Scientist: The target is PrGVORF18, a Betabaculovirus protein. Its sequence, which may cover just one domain, is: MLSLSINVQNNIIPILYVNDKIYFGLTEIQEYFNLTYNNCYIDSFKCGDIVNETTKFDNNKLFITETGLVLLLERKNIHYNCYWFIISIAKNVINSFNNNENNTCDDDAVISILKTIDDNVKIIKDYVTVMPV

The starting design, a 70-residue minibinder, is: SSRTLRIFLRLQQRRIREALRRAGDDADSPVVVNITIDADVLAALQADADDLGGAEEGLEIEVERLRRRR

A model of the two together, with the target as the first chain:
Amino acid sequence: MLSLSINVQNNIIPILYVNDKIYFGLTEIQEYFNLTYNNCYIDSFKCGDIVNETTKFDNNKLFITETGLVLLLERKNIHYNCYWFIISIAKNVINSFNNNENNTCDDDAVISILKTIDDNVKIIKDYVTVMPV
Amino acid sequence: SSRTLRIFLRLQQRRIREALRRAGDDADSPVVVNITIDADVLAALQADADDLGGAEEGLEIEVERLRRRR
């Protein structure tokens, strides 16, 4: 398991990498983007359901996947250019964690970012097309 | 490509490797990495994001592929 924190202007966003999946702290994402709502449509996961080990987080703390993050923010009209760096930094750190010998980090980071952008835009397109009003 | 992100990550690379190495000395502890982005870096990252338009042409195809993975 990898635990990552991104501190953006005194807003600390926790990120967990578990079983080849990336999870973002839901409350911190909502606070950073000033989202004050209770939304039952958000696919969220309890920390205790994500990890089998002791963490600094309460077992009931909610996390969202990368896909859930994109859907949440785009549904709130927050454009990808406002949050792409969070995903990109997380993926770069994860690549470093998985490949300690890789010295071409910036090239791999660019490829990973482009792939992430491609994946996330396609999810947004499908969500907007089929989601009831 | 984002030049700001590339430069920032290159500057952070040594710190990330050192954090991963130290955490590897304790097999019972999770690996912890902390990244700090100040206002100047954030503004530069957001300015560079406007230049990501070239990647949008392929993005619509890949969103469907990612949805299927869920």

Which part of the target matters here?

Colleague: The site combines a strand, Leu2 to Val8, with neighbouring Gln9 and a helical surface that includes Tyr32, Trp84, Phe85, Asn92, Phe97, Asp106 and Leu114. Every structure and binding effect we discuss is computed, not measured.

Scientist: The starting design is our first baseline, meaning the best design so far, on which each candidate is built. What do the binder mutations Glu60→Lys and Leu66→Phe do?

Colleague: They are predicted to leave binding about the same. The baseline has no reliable placement on the target, and reversing a charge in its second strand while adding an aromatic ring to a loop does not supply one.

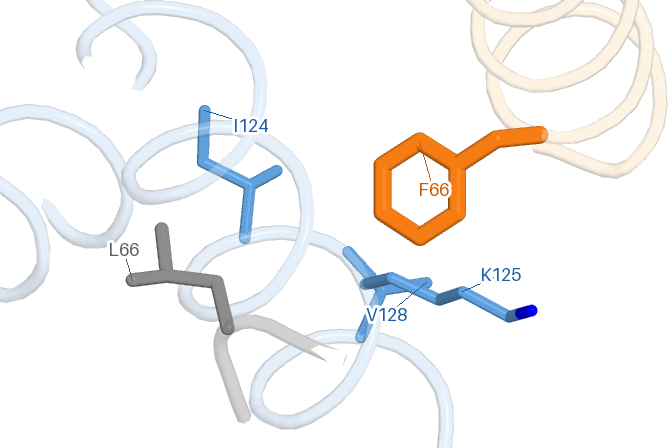
Leu66→Phe in an overlay near target Ile124, Lys125 and Val128, with the old side chain gray, the new one orange and target residues blue. Each close-up shows one of several predicted models, with close polar atoms joined by dashes; the text goes by what most predictions agree on, which may be fewer bonds.

Scientist: What about Leu5→Val, Val33→Leu, Ile61→Arg and Leu66→Phe?

Colleague: Predicted binding hardly changes. These resize hydrophobic side chains in the first helix, first strand and a loop, and add a charge to the second strand, but the binder's position stays uncertain.

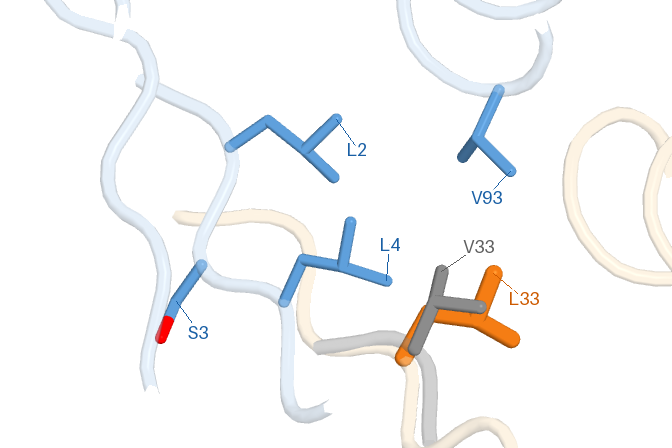
Val33→Leu with target Leu2, Ser3, Leu4 and Val93.

Scientist: And Arg10→Glu with Ala39→His?

Colleague: No real change is predicted. The first helix has a charge reversed and the second gains a polar ring, with no dependable contacts to interpret.

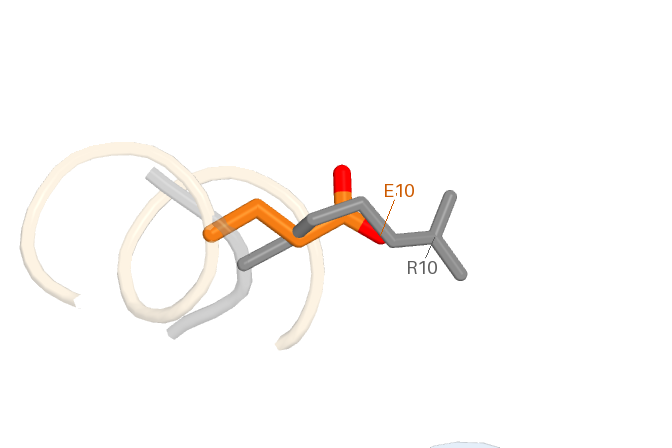
Arg10→Glu in an overlay, with no target residue close enough to draw.

Scientist: How do Val32→Ile and Glu60→Arg fare?

Colleague: About the same as the baseline in predicted binding. One strand gains a little bulk and the other trades an acid for a base, yet the complex remains undefined.

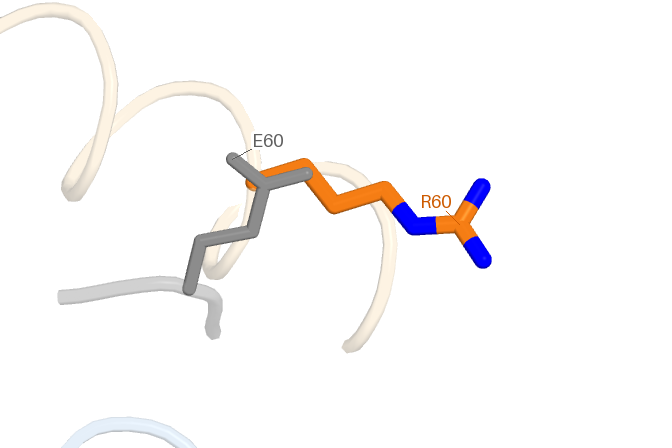
Glu60→Arg in an overlay, with no target residue in drawing range.

Scientist: Suppose the mutations are Leu5→Phe, Leu52→Phe, Glu56→Tyr and Leu59→Arg.

Colleague: Binding is expected to stay much as it is. Aromatic rings in the first helix and loop positions offer more surface to bury, but together with the strand arginine they yield no convincing fit.

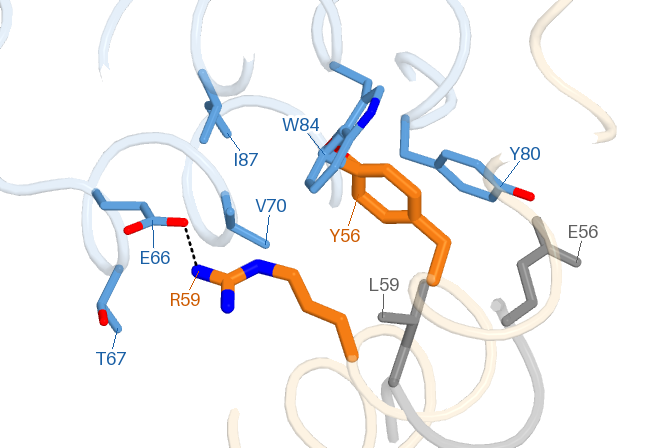
Glu56→Tyr and Leu59→Arg in an overlay near target Glu66, Tyr80 and Trp84.

Scientist: What comes of Glu60→Asn and Ile61→Leu?

Colleague: The predicted effect is neutral. Removing a charge and moving a side-chain branch in the second strand leave the placement unresolved, so the starting design remains the baseline.

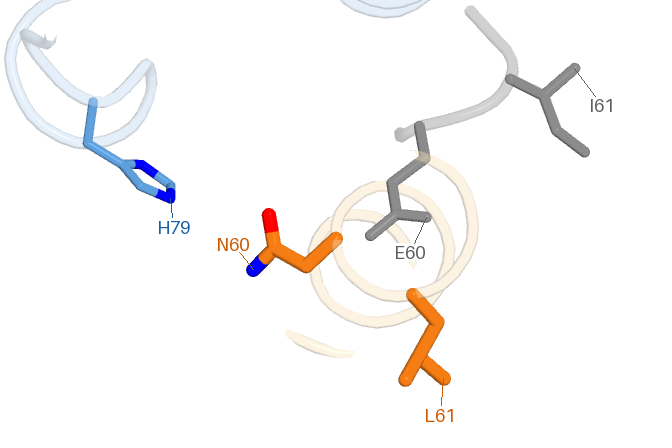
Glu60→Asn and Ile61→Leu in an overlay near target His79.

Scientist: What about Leu5→Gln, Ile35→Val, Leu42→His and Glu62→His?

Colleague: This candidate is predicted to strengthen binding greatly, and it becomes the baseline. There is now a defined interface. Gln5, in the binder's first helix, rests against target Trp84 and Leu114. Val35, in the first strand, forms backbone hydrogen bonds with target Ser5 and Asn7, as neighbouring strands do in a sheet, and packs against target Ile6 and Ile89.

In the second helix, His42 lies against target Val8 and Gln9 and hydrogen bonds to target Tyr32, which a leucine side chain cannot do. Binder His62 makes no lasting contact. The other three therefore look more relevant, although none can be credited alone.

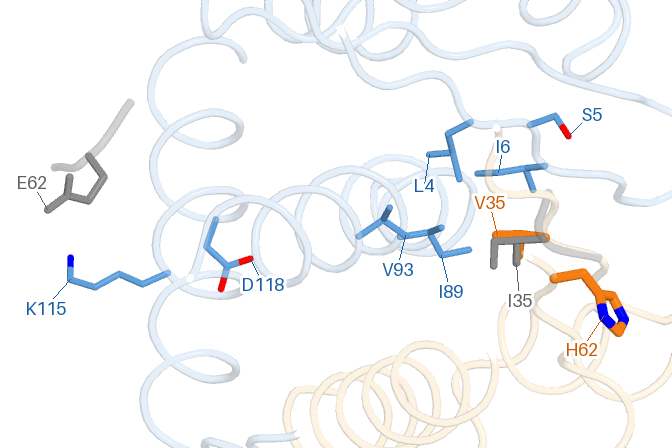
Ile35→Val and Glu62→His with target residues including Ser5, Ile6, Ile89 and Lys115.

Scientist: With those four carried forward, what do Gln13→Arg and Leu45→Val do?

Colleague: They are predicted to weaken binding sharply. Binder Gln13 only grazes the target, whereas Arg13 lies against target Asn92 and Ala109 and forms a salt bridge with target Asp106. Val45, in the second helix, keeps leucine's contact with target Phe85 and adds Trp84. Elsewhere, binder Val35 loses target Ile6, but the contacts do not really explain the drop. Valine's poor fit to helices is one possible cause.

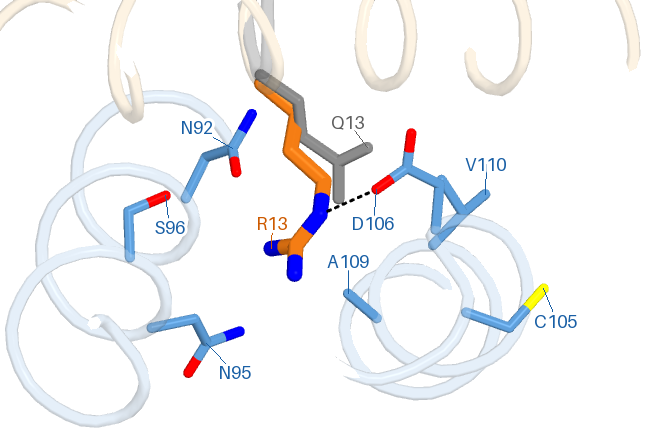
Gln13→Arg with target Asn92, Asp106 and Ala109.

Scientist: And Gln5→Leu with Val32→Ile?

Colleague: That pair is predicted to diminish binding greatly. Binder residue 32 only brushes target Ser3 either way. Leu5 keeps glutamine's partners and adds target Phe85 and Ser88, but binder Phe8 loses target Trp84 and Phe85, and binder Leu9 loses target Ile113. Leucine may be gaining its contacts at its neighbours' expense.

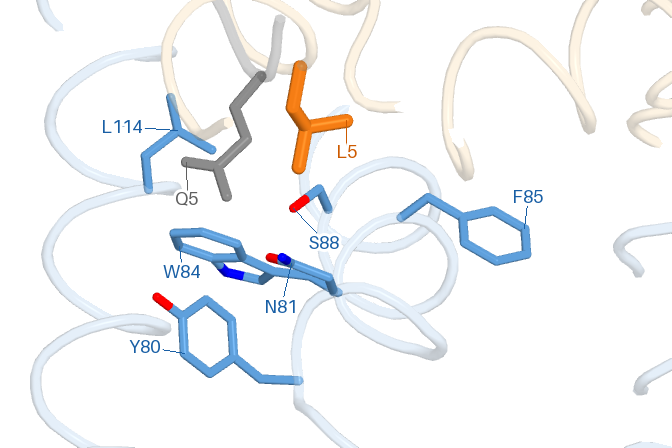
Gln5→Leu with target Trp84, Phe85, Ser88 and Leu114.

Scientist: How about Gln5→Leu, Arg6→Ser, Arg17→Leu and Thr36→Phe?

Colleague: The set is predicted to weaken binding severely, and the binder can no longer be placed reliably. In the baseline, Arg6 touches target Val110, Arg17 touches target Cys105, and Thr36 skims target Asn7. Removing two arginines may make the first helix a poorer match for the acidic target Asp106 and Asp107, but Gln5 is lost too, so the cause is unclear.

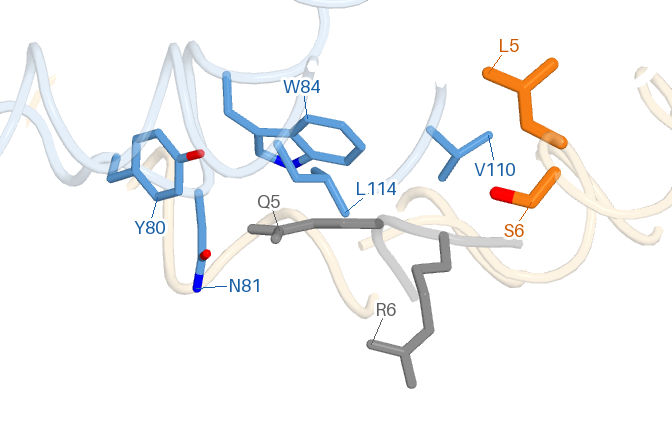
Gln5→Leu and Arg6→Ser in an overlay near target Trp84, Val110 and Leu114.

Scientist: What happens with Gln5→Ile, Ile16→Leu, Asn34→Val and His42→Phe?

Colleague: They are predicted to diminish binding steeply, again leaving no trustworthy complex. Residue 16, which meets target Asn92 and Val93 in the baseline, stays hydrophobic, while the other three lose their polar groups. Valine cannot reproduce Asn34's hydrogen bond to target Ser5, nor phenylalanine His42's to target Tyr32, which may contribute.

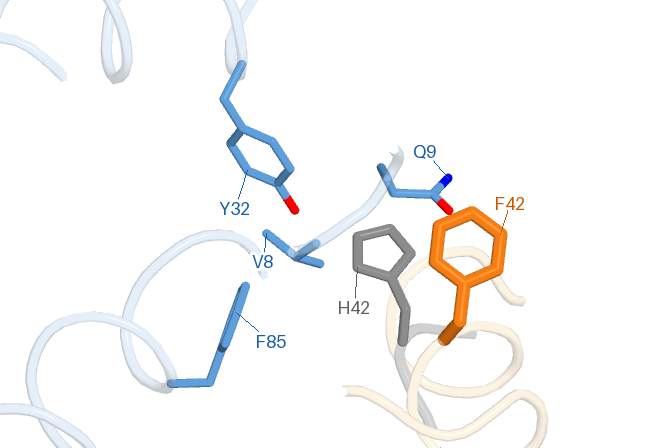
His42→Phe in an overlay near target Val8, Gln9, Tyr32 and Phe85.

Scientist: And Gln13→Asn with Arg17→Leu?

Colleague: Predicted binding weakens greatly. The shorter Asn13 still makes only glancing contact, and residue 17 moves from target Cys105 to Asn103. Binder Arg6 also loses target Val110. Less positive charge near the target's acidic patch is a plausible cost.

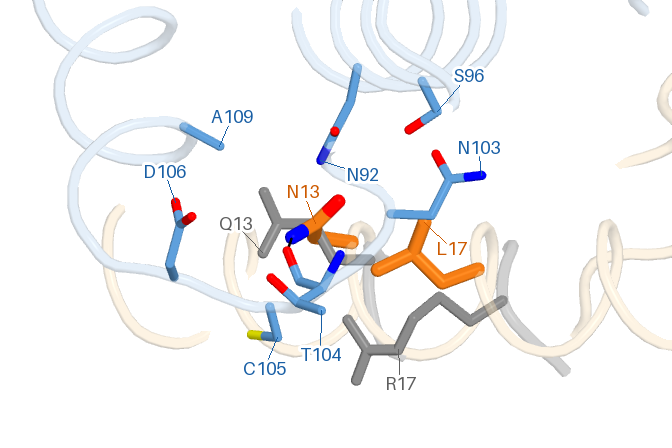
Gln13→Asn and Arg17→Leu with target Asn92, Asn103, Cys105 and Asp106.

Scientist: What do Gln13→Met and Leu20→Tyr give?

Colleague: A candidate predicted to diminish binding substantially. Met13 settles against target Asn92, and Tyr20, further along the helix, keeps target Phe97 and adds Ser96. However, binder Gln5 loses target Leu114, binder Phe8 loses target Phe85, and binder Asn34 loses its hydrogen bond to target Ser5. The new side chains may shift how the whole binder sits.

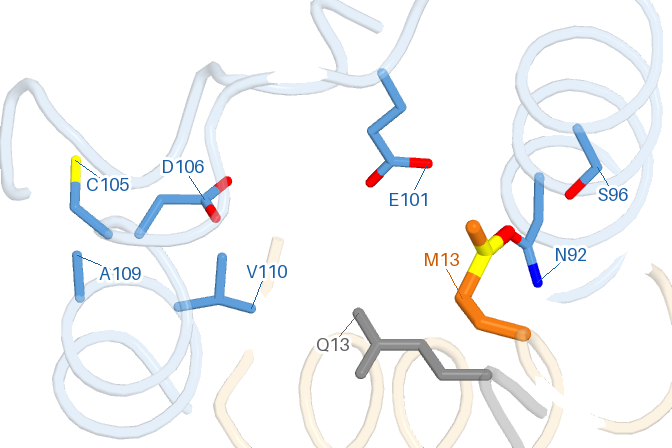
Gln13→Met with target Asn92, Ser96 and Asp106.

Scientist: Consider Leu9→Asn, Gln13→Asp, Ile16→Val and Arg21→Lys.

Colleague: Together they are predicted to weaken binding by a wide margin. Binder Leu9 nestles among target Asn92, Val110, Ile113 and Leu114. Asn9 keeps only Ile113 of these and hydrogen bonds to target Ser88, probably a poor trade on a largely hydrophobic patch. Asp13 brings negative charge near target Asp106, and the smaller Val16 keeps target Val93 but loses Asn92. Binder residue 21 has no steady partner either way.

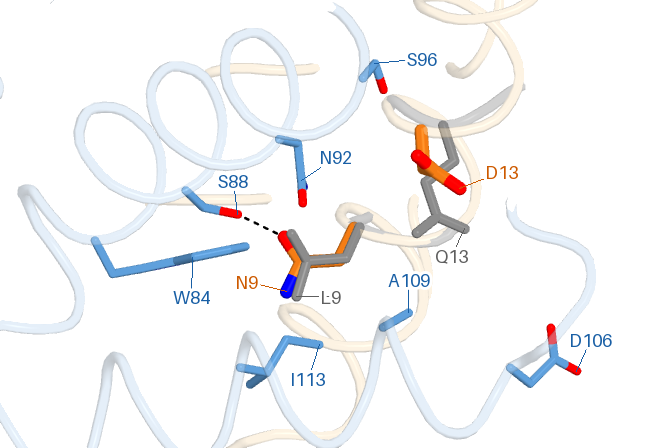
Leu9→Asn and Gln13→Asp with target Ser88, Asn92, Asp106 and Ile113.

Scientist: What about Gln5→Tyr, Leu9→Gln, Arg17→Met and Ala39→His?

Colleague: These are predicted to diminish binding greatly as well. Gln9 behaves like the asparagine, bonding to target Ser88 and giving up target Val110 and Leu114. Tyr5 exchanges target Leu114 for Tyr80, Met17 moves to target Ser96, and His39 loses alanine's faint touch on target Gln9. Binder Gln12 also loses its hydrogen bonds to target Ser88 and Asn92. Both polar replacements at position 9 thus come with disruption at Gln12, though neither is seen alone.

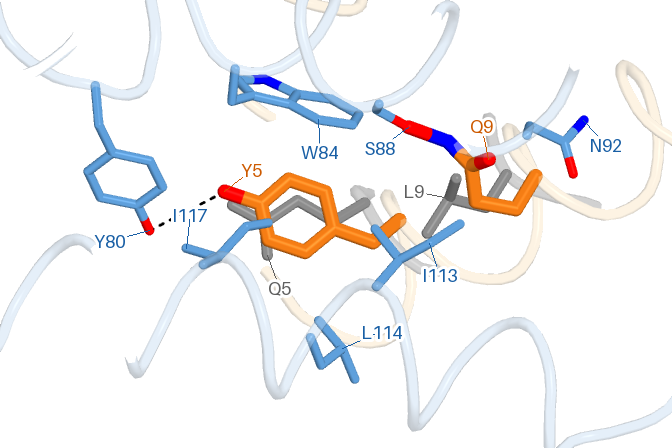
Leu9→Gln and Gln5→Tyr with target Tyr80, Trp84, Ser88 and Ile113.

Scientist: And Gln13→Arg with Ile16→Leu?

Colleague: The pair is predicted to boost binding, and both mutations join the baseline. Where glutamine hardly reaches the target, Arg13 hydrogen bonds to target Asn92 and Asn95, lies against target Ala109 and forms a salt bridge with target Asp106. Its long chain and charged tip seem well suited to spanning these groups. Leu16 keeps target Val93 but gives up Asn92, against which binder Gln12 now packs.

Each mutation also appears in an earlier candidate predicted to bind far more weakly. That casts suspicion on their companions there, such as Leu45→Val, without showing how the two share the gain here.

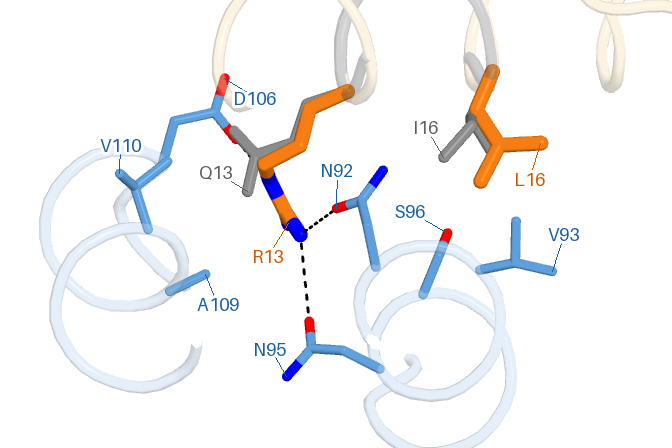
Gln13→Arg and Ile16→Leu with target Asn92, Val93, Asn95 and Asp106.

Scientist: From that baseline, what do Thr4→Met, Leu9→Trp, His42→Leu and Gln46→Ile do?

Colleague: They are predicted to weaken binding drastically, and no reliable placement remains. Binder Thr4 and Gln46 have little or no contact to lose, so the other two mutations are likelier causes. Tryptophan may be too large for the space Leu9 fills, and leucine cannot make the hydrogen bonds that His42 now forms with target Gln9 and Tyr32.

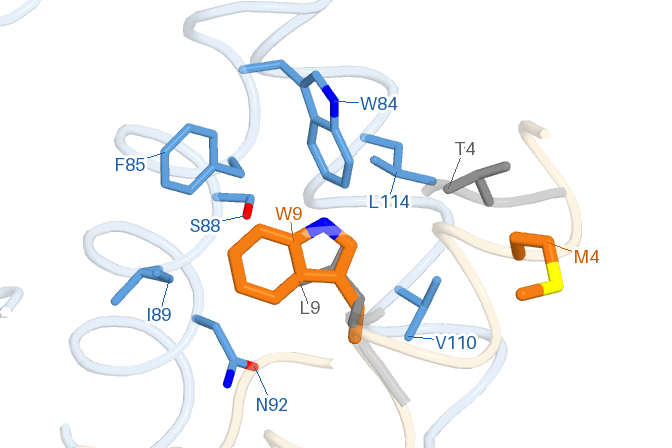
Leu9→Trp and Thr4→Met in an overlay near target Trp84, Ser88, Asn92, Val110 and Leu114.

Scientist: How do Asn34→Arg and Gln46→Met fare?

Colleague: Predicted binding is essentially unchanged, so neither is kept. Arg34 gives up the hydrogen bond to target Ser5, while Met46 packs against target Cys82 and Phe85, which glutamine only skims. A loss and a gain may cancel, or both may be small.

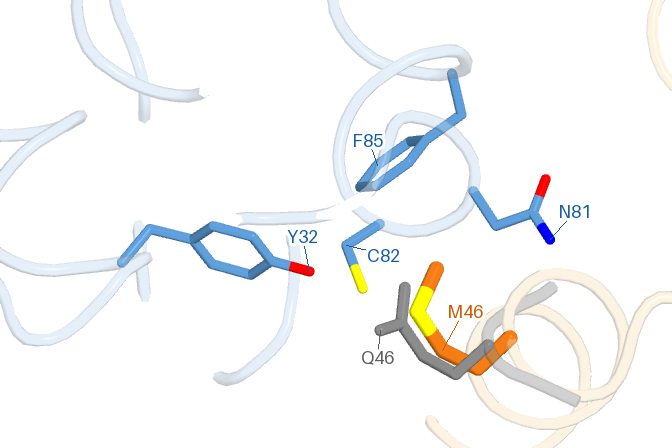
Gln46→Met with target Tyr32, Asn81, Cys82 and Phe85.

Scientist: And Gly53→Ala with Arg67→Pro?

Colleague: They are predicted neither to strengthen nor to weaken binding appreciably, and the baseline stands. Both restrict backbone flexibility, but at loop positions with no persistent target contact before or after.

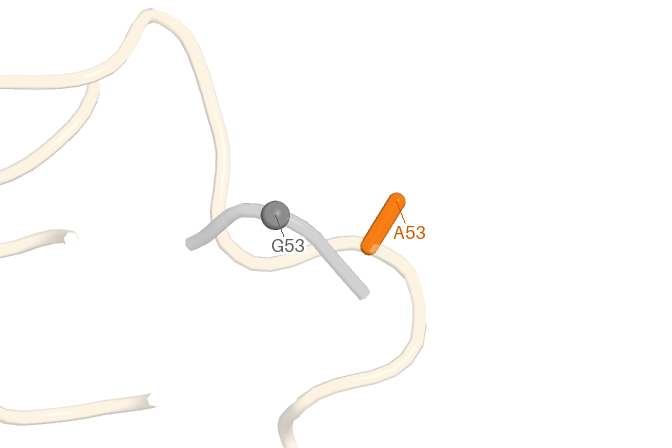
Gly53→Ala in an overlay, with no target residue near enough to show.

Scientist: Which design is best overall?

Colleague: The one carrying Leu5→Gln, Gln13→Arg, Ile16→Leu, Ile35→Val, Leu42→His and Glu62→His. It has a confidently modelled interface and is predicted to bind far more strongly than the start. Its sequence is: SSRTQRIFLRLQRRRLREALRRAGDDADSPVVVNVTIDADVHAALQADADDLGGAEEGLEIHVERLRRRR

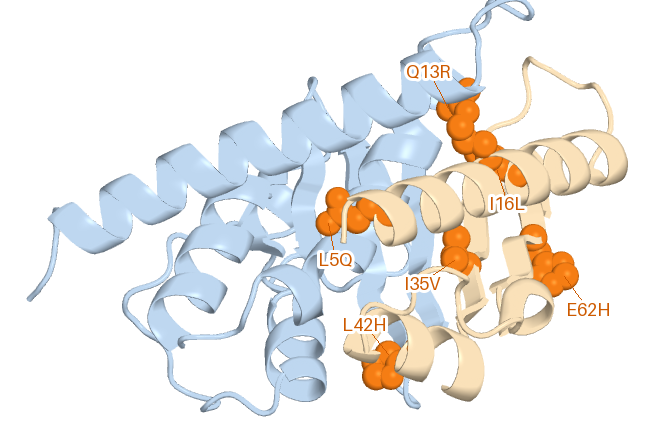
The whole final complex, with the target pale blue, the binder pale orange and side chains that differ from the start as orange spheres.

Scientist: So what does this target want from a binder?

Colleague: The predictions favor a first helix that matches the changing chemistry of the target's helices. Binder Gln5 lies against target Trp84 and Leu114, and binder Phe8 against target Trp84, Phe85 and Ile89. A medium-sized hydrophobic residue, Leu9, covers target Val110, Ile113 and Leu114, while binder Leu16 and Leu20 meet target Val93 and Phe97. The polar areas suit long hydrogen-bonding or basic side chains: Gln12 for target Ser88 and Asn92, Arg13 and Arg17 for target Asp106, and Arg10 for target Asp107.

They also favor a strand, through binder Val33, Val35 and Ile37, that pairs its backbone with target Ser3, Ser5 and Asn7 and lays hydrophobic side chains on the adjacent helix. In the second helix, position 42 appears to need a residue that both packs and hydrogen bonds, as histidine does around target Gln9 and Tyr32, with binder Leu45 against target Phe85.

The candidates predicted to weaken binding suggest avoiding hydrophobic replacements for binder Gln5 or His42, polar or very bulky residues at 9, asparagine, aspartate or methionine at 13, loss of Arg17, and valine at 45. Each of those mutations comes with others, so these cautions are inferences.